Shaping an antibody against a BspA family surface protein

The starting design is an antibody Fv that sits against the loops of a BspA family leucine-rich repeat surface protein from Mycoplasma capricolum. All structures and binding outcomes here are computed predictions, not laboratory measurements.

Target: MSNWNTSKVTNMSSMFYDAKLFNKNISKWDISHVTNISKMFWGASSFDQDLSKWNTTSVINFASFSDNQNKNFN

Starting design: VH: EVQLQQSGPELVKPGASVKISCKASGYTSDGDYMNWVKQSHGKSLEWIGDIFVRSGKTSYNQKFKARATLTVDKSSSTAYMELRSLTSEDSAVYYCVKELDEIKPGNSGTVWGTGTTVTVSS VL: DIVMTQSPASLAVSLGQRATISCRASKSLLLLNLNNLHWYQQKPGQPPKLLIYLASRLQSGVPVRFSGSGSGTDFTLNIHPVEEEDVATYYCQHSFELPWTFGSGTKLEIK

Structure prediction before any mutation:
């Protein structure tokens, strides 16, 4: 998962919605073409990875990305 | 182009219920979210809740949770909001607001409905 | 809930001048270099129309005389030059978390 090629992905909406146990290191994902990350980590209560290096310049919908529990996104 | 057509105006008595429809036309996806928003006359807007079209899973603003029910009928591309136990404070314009799953660069992926006026008469 | 405070409540501006509208959030809306703050225009009898999303990004079809700026808790909508068709009420709105909340609005008039 952490080494998946995401360079052509455009939509990650709700991908880890309510994924209570998910905590894989996805910080190296290329999200430079992603437009929708709404609710991606809403209810992902175990997720604790540093995503500060993500290139979010193409993001359009960022609504309710996280419910702010155990947030380590920067 | 996606458009949202809402049902017509409602005049109801206190204590009654109202069910508002919101029909989507154009391309839609079951990965879409439908939101509902209330606007009282002369006041700001309040978010009521949302529904995920694929699963029917809902989230509600605590202020409305006891009295509001959101549903979808995927076969007709129609979302519904029911509001029960109406009082004069529920007189407002109600909007459906769709978040499109698939978003093209240059737009927000958010579409507003035409609005439905509800008048609760004493 | 995040409280959105707009100022001023109303504003009168001469044609061709600049209108400046402020929005302050009770909590930072900044995450991953994105500010989860949006600006809407609403004319009487119409649904709100999105102008600016993510604080500074112009919605397709919106004139370039509208611009948004700010970060974290403090945001500004600018209209320059103001035109007759800009008479409306303007709202800020966040989608940082649920519930979404809106500012109380700023009515813009031409003097």
């Amino acid at each position: 998962m952490s080494n998946w090629n995401t360079s052509k992905v455009t939509n990650m909406s709700s991908m880890f919605y309510d994924a209570k146990l998910f905590n894989k290191n996805i910080s190296k994902w290329d999200i430079s073409h992603v437009t929708n990350i709404s609710k991606m980590f809403w209810g992902a209560s175990s997720f604790d990875q540093d995503l500060s290096k993500w290139n979010t310049t193409s993001v359009i919908n960022f609504a309710s990305f996280s419910d702010n529990q155990n947030k380590n996104f920067n | 182009e996606v458009q949202l057509q809402q049902s017509g105006p409602e005049l109801v008595k206190p204590g009654a219920s109202v069910k508002i429809s919101c029909k989507a036309s154009g391309y839609t996806s079951d990965g879409d979210y439908m939101n509902w928003v209330k606007q009282s006359h002369g006041k700001s807007l309040e978010w009521i809740g949302d529904i995920f079209v694929r699963s029917g899973k809902t989230s509600y603003n605590q202020k409305f949770k006891a009295r509001a029910t959101l549903t979808v009928d995927k076969s007709s591309s129609t979302a519904y909001m029911e509001l029960r136990s109406l009082t004069s404070e529920d007189s407002a314009v109600y909007y459906c607001v769709k978040e499109l799953d698939e978003i093209k660069p240059g737009n927000s992926g958010t579409v507003w409905g035409t609005g439905t006026t509800v008048t609760v008469s004493s | 809930d995040i409280v959105m405070t707009q100022s001023p409540a109303s504003l009168a501006v001469s044609l061709g001048q600049r209108a400046t509208i402020s929005c302050r959030a009770s909590k930072s809306l900044l995450l991953l270099n994105l500010n989860n703050l949006h600006w809407y225009q609403q004319k009487p009898g119409q649904p709100p129309k999105l102008l600016i999303y993510l604080a500074s990004r112009l919605q397709s079809g919106v004139p370039v005389r509208f611009s948004g700026s700010g970060s974290g808790t403090d945001f500004t909508l600018n209209i320059h030059p103001v035109e007759e068709e800009d008479v409306a009420t303007y709202y800020c709105q966040h989608s940082f978390e649920l519930p979404w909340t809106f500012g109380s609005g700023t009515k813009l008039e031409i003097k």

Binder residues carry H: or L: for the heavy or light chain and are numbered sequentially along each, not by an antibody scheme. Target residues have no prefix.

The heavy chain meets a mostly polar surface. H:Asp50 and H:Glu99 form salt bridges with Lys39, while the CDR-H3 backbone hydrogen-bonds to Asn11, Thr35 and Asn36. The light chain covers greasier ground, with CDR-L1 leucines against Phe62, Phe65 and Phe73, and CDR-L3 along Trp42, Ala63 and Ser64. Each round mutates the template, the best design so far.

In CDR-H3, H:Asp101 hydrogen-bonds to Asn11 and Asn36, and H:Ile103 rests on Asn36, Ile60 and Asn61. What follows from changing H:aspartate 101 to arginine and H:isoleucine 103 to phenylalanine?

Result: The modelled interface deteriorates. Arginine keeps the backbone bonds but loses the side-chain bond to Asn11, and phenylalanine touches Thr35 without the earlier backbone bond to it. Either loss could be responsible.

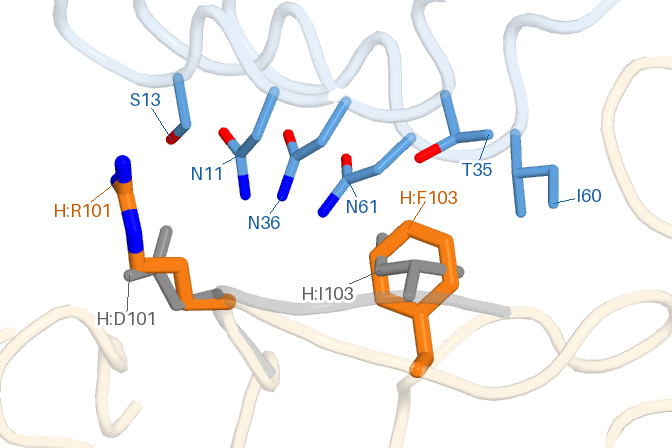
H:aspartate 101 to arginine and H:isoleucine 103 to phenylalanine, with old side chains gray, new ones orange, and target residues including Asn11, Asn36 and Ile60 blue. Here and below, any dashes link polar atoms that lie close in one sampled model; the text follows the consensus of the predictions, so the two can differ.

L:Leu31 lies against Phe62, Phe65 and Phe73, and L:Leu54 in CDR-L2 against Ile60. How does the design take L:leucine 31 to isoleucine with L:leucine 54 to methionine?

Result: It is a poorer predicted binder. Isoleucine keeps the same partners and methionine adds Val59 and Phe62, but L:Leu32 trades its packing on Phe62 for Thr56. Shape may matter here as well as hydrophobicity.

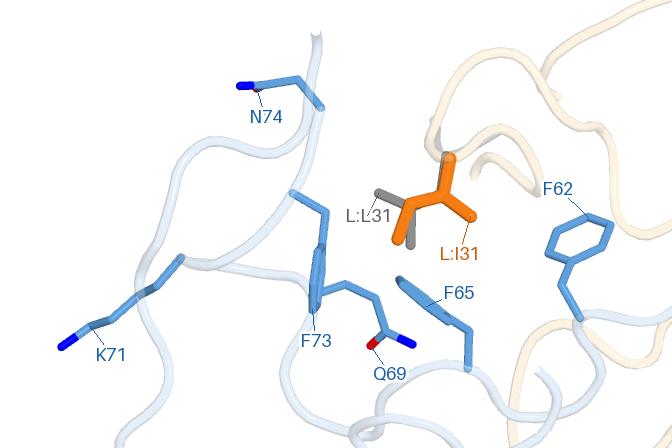
L:leucine 31 to isoleucine beside Phe62, Phe65 and Phe73.

The side chain of H:Asp101 bonds to Asn11, while L:Ser95 in CDR-L3 touches Ala63 and pairs backbones with Ser64. What about H:aspartate 101 to asparagine and L:serine 95 to aspartate?

Result: The pair is predicted to be tolerated, with no gain, so the template stays. Both positions keep their contacts, which may explain the tie, although H:Glu99 loses its salt bridge and L:Leu98 leaves Ser64.

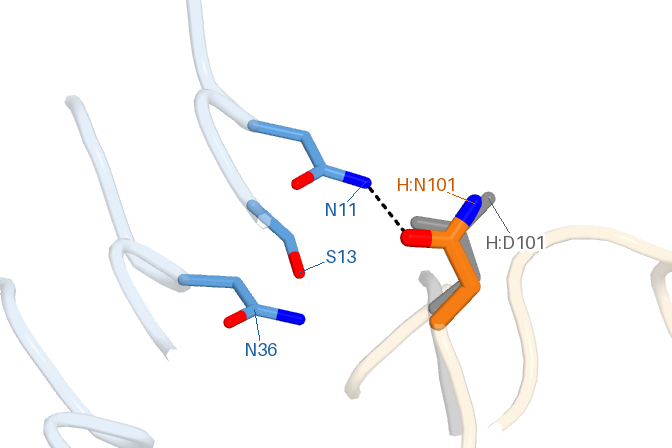
H:aspartate 101 to asparagine near Asn11, Ser13 and Asn36.

H:Gly106 has no lasting target contact, whereas L:Asn36 leans on Phe62 and hydrogen-bonds to its backbone. What happens with H:glycine 106 to methionine and L:asparagine 36 to methionine?

Result: The modelled interaction gets far weaker. The complex cannot be placed reliably, so no new contacts can be read. Removing the asparagine's bond or the glycine's flexibility could each be to blame.

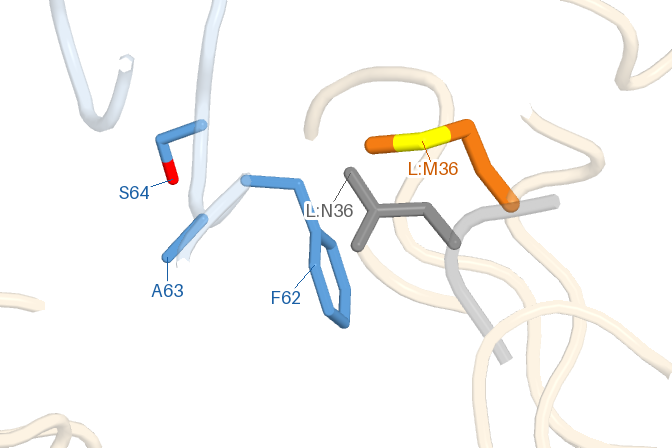
L:asparagine 36 to methionine with Phe62, Ala63 and Ser64.

H:Gly31 in CDR-H1 makes no regular contact, and L:Phe96 touches Asn68. Where do H:glycine 31 to lysine and L:phenylalanine 96 to leucine lead?

Result: The variant is inferior by the score. Lysine finds no steady partner, and leucine only grazes the stretch around Phe65. H:Asp101 gains a bond to Ser13 as H:Glu99 loses its bond to Asn61. A ring may fill L:96 better.

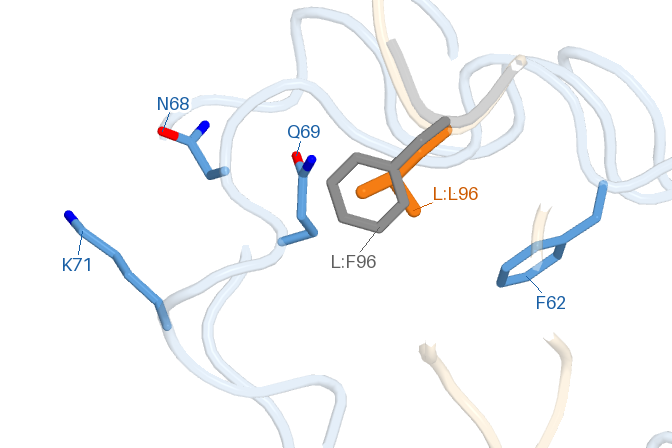
L:phenylalanine 96 to leucine near Phe62, Asn68 and Gln69.

H:Ile103 bonds through its backbone to Thr35, and H:Ser108 brushes Ile60. What is the effect of H:isoleucine 103 to tyrosine plus H:serine 108 to asparagine?

Result: These mutations are predicted to be damaging. Tyrosine keeps the packing partners and bonds to the backbone of Thr35, but its own backbone bond is gone. Asparagine still only brushes Ile60. A bulky ring may shift the loop.

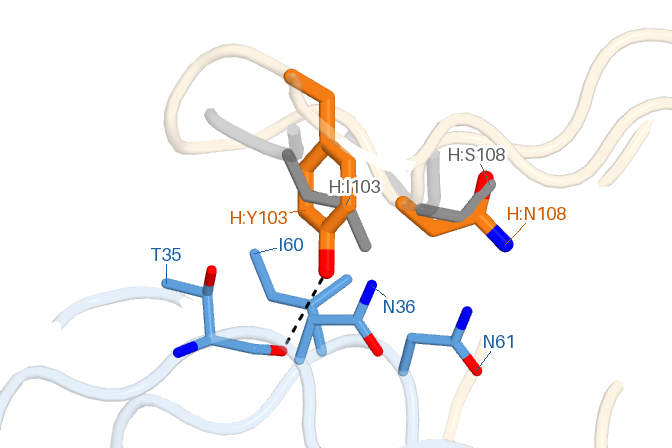
H:isoleucine 103 to tyrosine and H:serine 108 to asparagine around Thr35, Asn36 and Ile60.

In CDR-L3, L:Phe96 meets Asn68, and L:Trp100 skims Ala63 and Ser64. How do L:phenylalanine 96 to tyrosine and L:tryptophan 100 to tyrosine fare?

Result: The modelled interface improves, and both mutations enter the template. L:Tyr96 settles against Gln69, and L:Tyr100 hydrogen-bonds to Lys39 and Ser64, while H:Glu99 loses its salt bridge. Rings bearing hydroxyls plausibly suit these polar neighbours, though the credit cannot be divided.

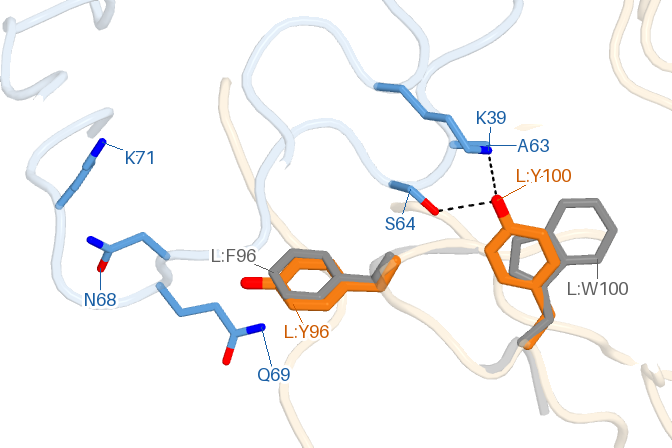
L:phenylalanine 96 to tyrosine and L:tryptophan 100 to tyrosine with Lys39, Ser64, Asn68 and Gln69.

L:Ser95 still lies along Ala63 and Ser64, and L:Leu98 rests on Trp42. What comes of L:serine 95 to leucine and L:leucine 98 to threonine?

Result: A poorer predicted binder emerges. L:Leu95 preserves the serine's contacts, but threonine gives up Trp42 and scarcely reaches Ser64, perhaps because it is too short. The CDR-H3 backbone bonds also rearrange.

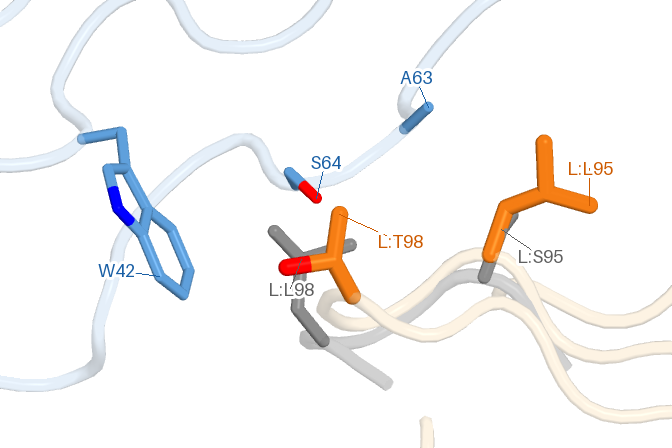
L:serine 95 to leucine and L:leucine 98 to threonine beside Trp42, Ala63 and Ser64.

H:Asp50 in CDR-H2 pairs with the charge of Lys39, and L:Leu54 touches Ile60. What if this round changes H:aspartate 50 to leucine and L:leucine 54 to isoleucine?

Result: The modelled interaction gets weaker. H:Leu50 hardly meets Lys39, although H:Glu99 regains its bridge there, and L:Ile54 adds Phe62. Replacing an acid with a hydrocarbon beside a positive charge is a likely cost.

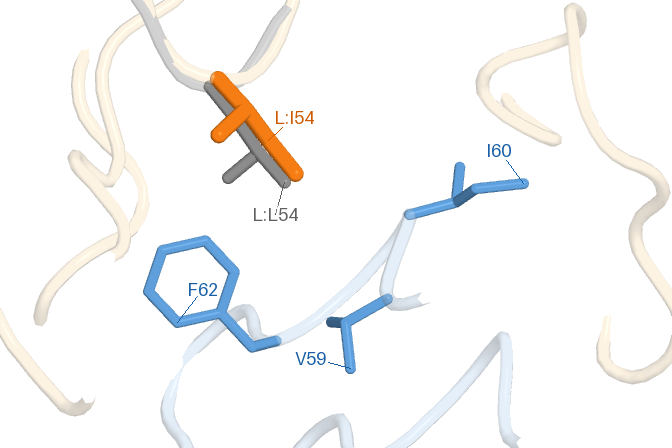
L:leucine 54 to isoleucine near Val59, Ile60 and Phe62.

H:Ile103 spans Thr35, Asn36, Ile60 and Asn61, while L:Tyr96 meets Gln69. How about H:isoleucine 103 to glutamine with L:tyrosine 96 to histidine?

Result: By the score, this design is inferior. Glutamine loses Asn61 and the Thr35 backbone bond, and histidine makes only glancing contacts. Bonds around Lys39 reshuffle, and H:Asp101 lets go of Asn36. Looser packing at either site may explain the decline.

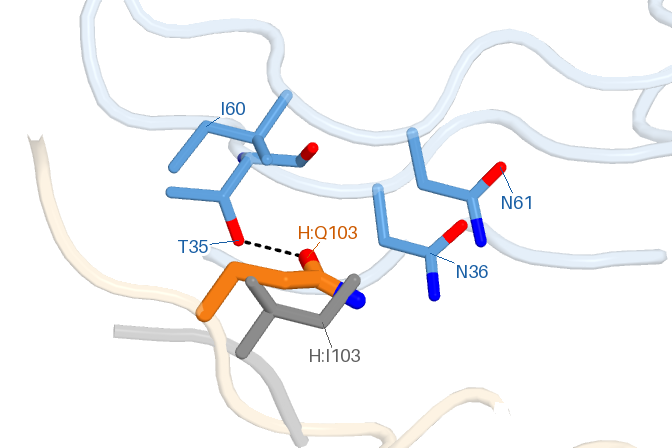
H:isoleucine 103 to glutamine among Thr35, Asn36, Ile60 and Asn61.

L:Leu31 sits in the phenylalanine cluster, and L:Arg57 in CDR-L2 hydrogen-bonds to the backbone of Thr57 and Val59. What do L:leucine 31 to isoleucine and L:arginine 57 to leucine do?

Result: Together they are predicted to be damaging. Isoleucine exchanges Phe65 for Gln69, L:Leu57 has no steady contact, and H:Ile103 loses its Thr35 bond. A leucine side chain cannot donate arginine's hydrogen bonds, which probably contributes.

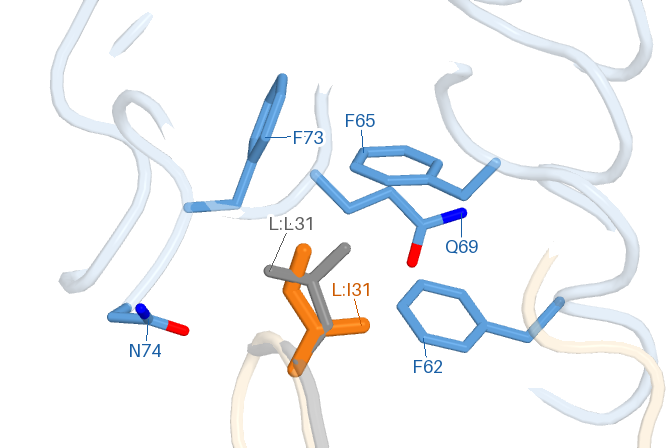
L:leucine 31 to isoleucine with Phe62, Phe65, Gln69 and Phe73.

H:Asp101 holds Asn11 by side chain and backbone and Asn36 by backbone, while L:Leu98 touches Trp42. What should we expect from H:aspartate 101 to serine and L:leucine 98 to tyrosine?

Result: This is a better predicted binder, and it becomes the template. Serine keeps only the backbone bonds, and tyrosine covers Ser64 as well as Trp42. Lys39 regains H:Glu99 and loses L:Tyr100. The ring's broader reach may help, but serine could contribute too.

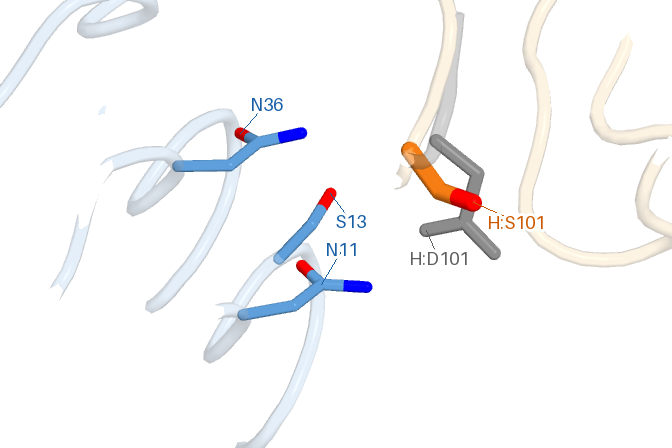
H:aspartate 101 to serine beside Asn11, Ser13 and Asn36.

H:Asn107 in CDR-H3 just reaches Ile60, and L:Glu97 lies on Trp42. How does the interface respond to H:asparagine 107 to tyrosine and L:glutamate 97 to arginine?

Result: The modelled interaction is about as strong as before, and the template stands. Both new residues repeat the old contacts, and L:Tyr98 adds Lys39. Trp42 may care more about the carbon stem at L:97 than its charge.

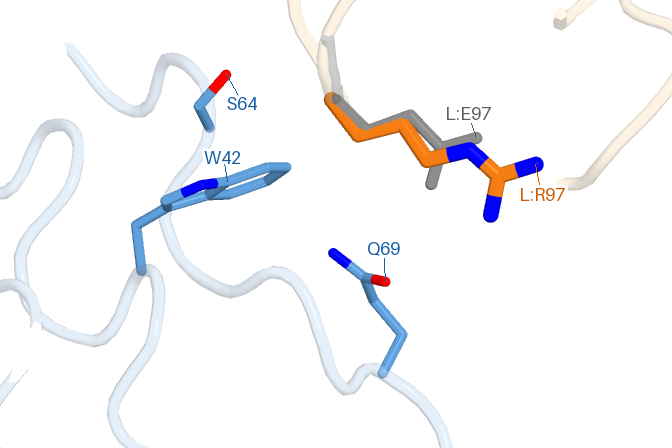
L:glutamate 97 to arginine near Trp42, Ser64 and Gln69.

L:Tyr96 now only skims Ser64 and Phe65, while L:Tyr98 covers Trp42 and Ser64. What follows from L:tyrosine 96 to leucine and L:tyrosine 98 to lysine?

Result: The modelled interface deteriorates. Leucine's contacts are faint, lysine keeps Trp42 but not Ser64, and L:Leu31 slips off Phe65. The rings may provide breadth that these replacements lack.

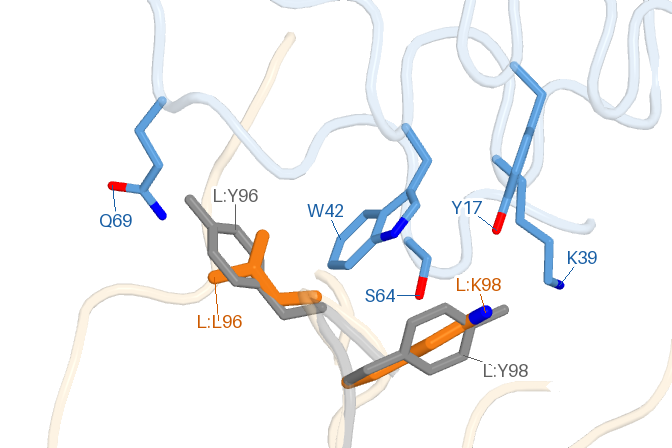
L:tyrosine 96 to leucine and L:tyrosine 98 to lysine around Trp42, Ser64 and Gln69.

H:Ile103 bonds to Thr35 and rests on Asn36 and Ile60, and L:Tyr98 still spans Trp42 and Ser64. Where do H:isoleucine 103 to phenylalanine and L:tyrosine 98 to isoleucine take the design?

Result: They yield a poorer predicted binder. Phenylalanine packs more widely but again forfeits the Thr35 backbone bond, isoleucine loses Ser64, and H:Glu99 releases Asn61. The extra packing apparently fails to repay these losses.

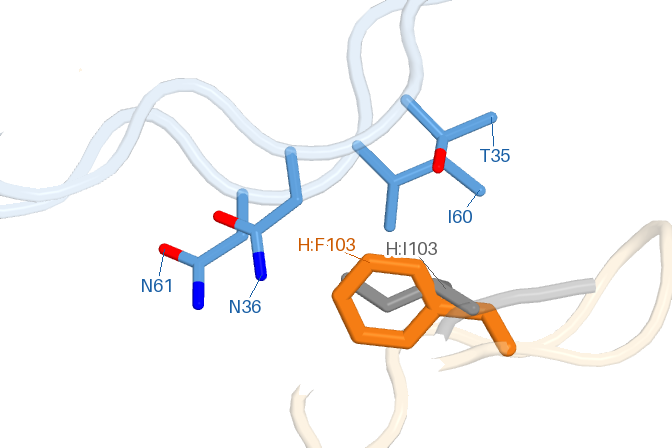
H:isoleucine 103 to phenylalanine beside Thr35, Asn36, Ile60 and Asn61.

L:Lys27 in CDR-L1 has no stable partner, and L:Ser95 contacts Ala63 and Ser64. What about L:lysine 27 to arginine with L:serine 95 to glycine?

Result: The design is about level by the score, so neither mutation is kept. Arginine grazes Gln69. Glycine loses Ala63, which L:Tyr100 picks up, but retains the Ser64 backbone bond, probably this position's main job.

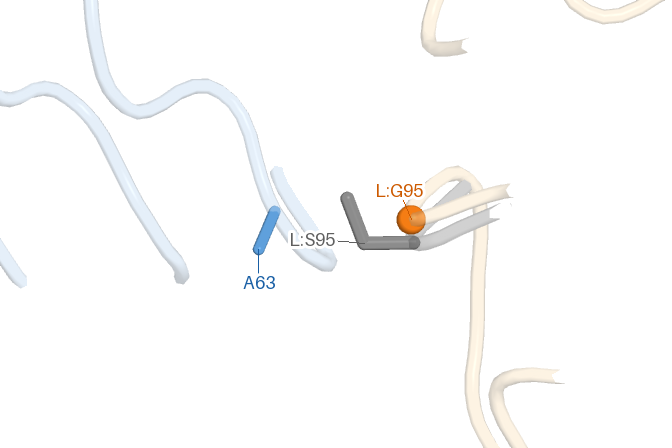
L:serine 95 to glycine next to Ala63.

H:Asn107 remains at the fringe of Ile60, and L:Tyr100 both touches and hydrogen-bonds to Ser64. What happens with H:asparagine 107 to lysine and L:tyrosine 100 to tryptophan?

Result: The pair is predicted to be advantageous and joins the template. The restored tryptophan keeps the Ser64 bond and lies against Ala63, while lysine only brushes Ile60. L:Leu32 loses its Thr56 bond, and L:Leu54 leaves Ile60. Tryptophan may fit the altered loop more closely than it does the starting one, though lysine's share is unknown.

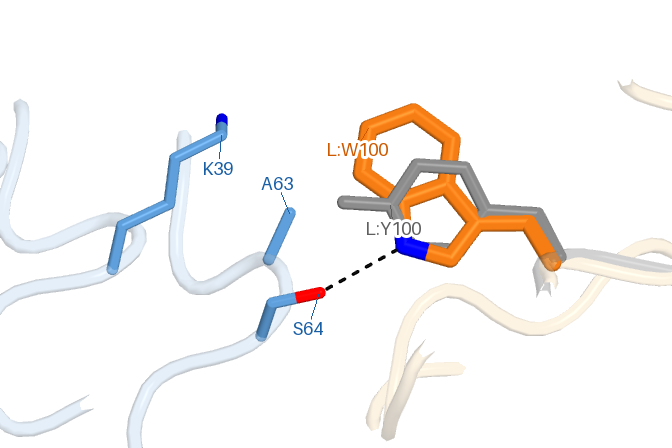
L:tyrosine 100 to tryptophan near Lys39, Ala63 and Ser64.

L:Tyr98 rests on Trp42 and Ser64, and L:Trp100 engages Ala63 and Ser64. How do L:tyrosine 98 to threonine and L:tryptophan 100 to aspartate fare?

Result: The modelled interaction gets weaker. Threonine barely reaches the old partners, aspartate holds none, and H:Lys57 loses its contact with Tyr17. Small polar residues probably leave this surface uncovered.

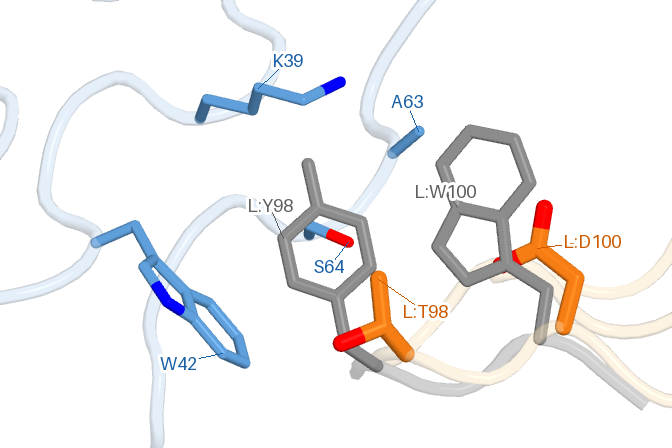
L:tyrosine 98 to threonine and L:tryptophan 100 to aspartate with Trp42, Ala63 and Ser64.

The best design overall carries H:aspartate 101 to serine, H:asparagine 107 to lysine, L:phenylalanine 96 to tyrosine and L:leucine 98 to tyrosine, with L:Trp100 back as it began. It is a far better predicted binder than the start, and its interface is modelled with confidence.

Final design: VH: EVQLQQSGPELVKPGASVKISCKASGYTSDGDYMNWVKQSHGKSLEWIGDIFVRSGKTSYNQKFKARATLTVDKSSSTAYMELRSLTSEDSAVYYCVKELSEIKPGKSGTVWGTGTTVTVSS VL: DIVMTQSPASLAVSLGQRATISCRASKSLLLLNLNNLHWYQQKPGQPPKLLIYLASRLQSGVPVRFSGSGSGTDFTLNIHPVEEEDVATYYCQHSYEYPWTFGSGTKLEIK

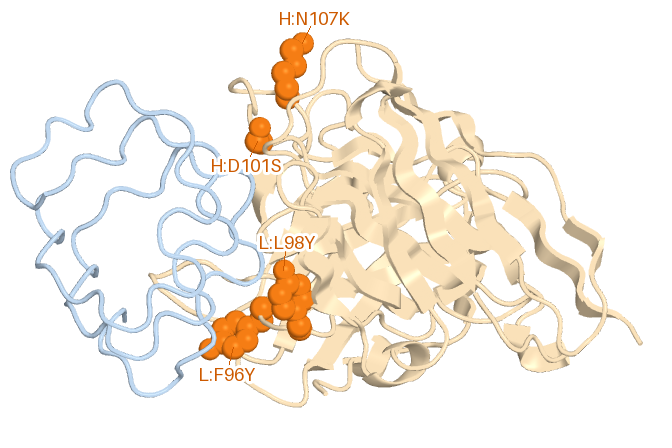
The whole final complex, with the target pale blue, the binder pale orange and side chains that differ from the start as orange spheres.

What, then, does this target want? Mutations come in pairs throughout, so lessons about single positions are inferences. In CDR-L3 the predictions favor aromatics: tyrosine at L:98 across Trp42 and Ser64, tryptophan or tyrosine at L:100 bonding to Ser64, and tyrosine at L:96, although its sparse contacts do not explain that preference. L:95 contributes mainly backbone, and L:97 accepts either charge.

Around the target's phenylalanines, the favored designs keep leucines at L:31, L:32 and L:34, with L:Leu54 and L:Tyr53 by Val59 and Ile60, and with L:Asn36 and L:Arg57 bonding to the target's backbone. On the heavy chain they keep H:Tyr33 and the acidic H:Glu99 at Lys39, a small polar residue at H:101, and isoleucine at H:103 with its backbone bond to Thr35.

The predictions argue against rings or glutamine at H:103, smaller or nonaromatic replacements for the CDR-L3 rings, and even conservative swaps at L:31 and L:54. They also disfavor hydrophobic replacements for H:Asp50 and L:Arg57 and, most strongly, the combination of methionines at L:36 and H:106.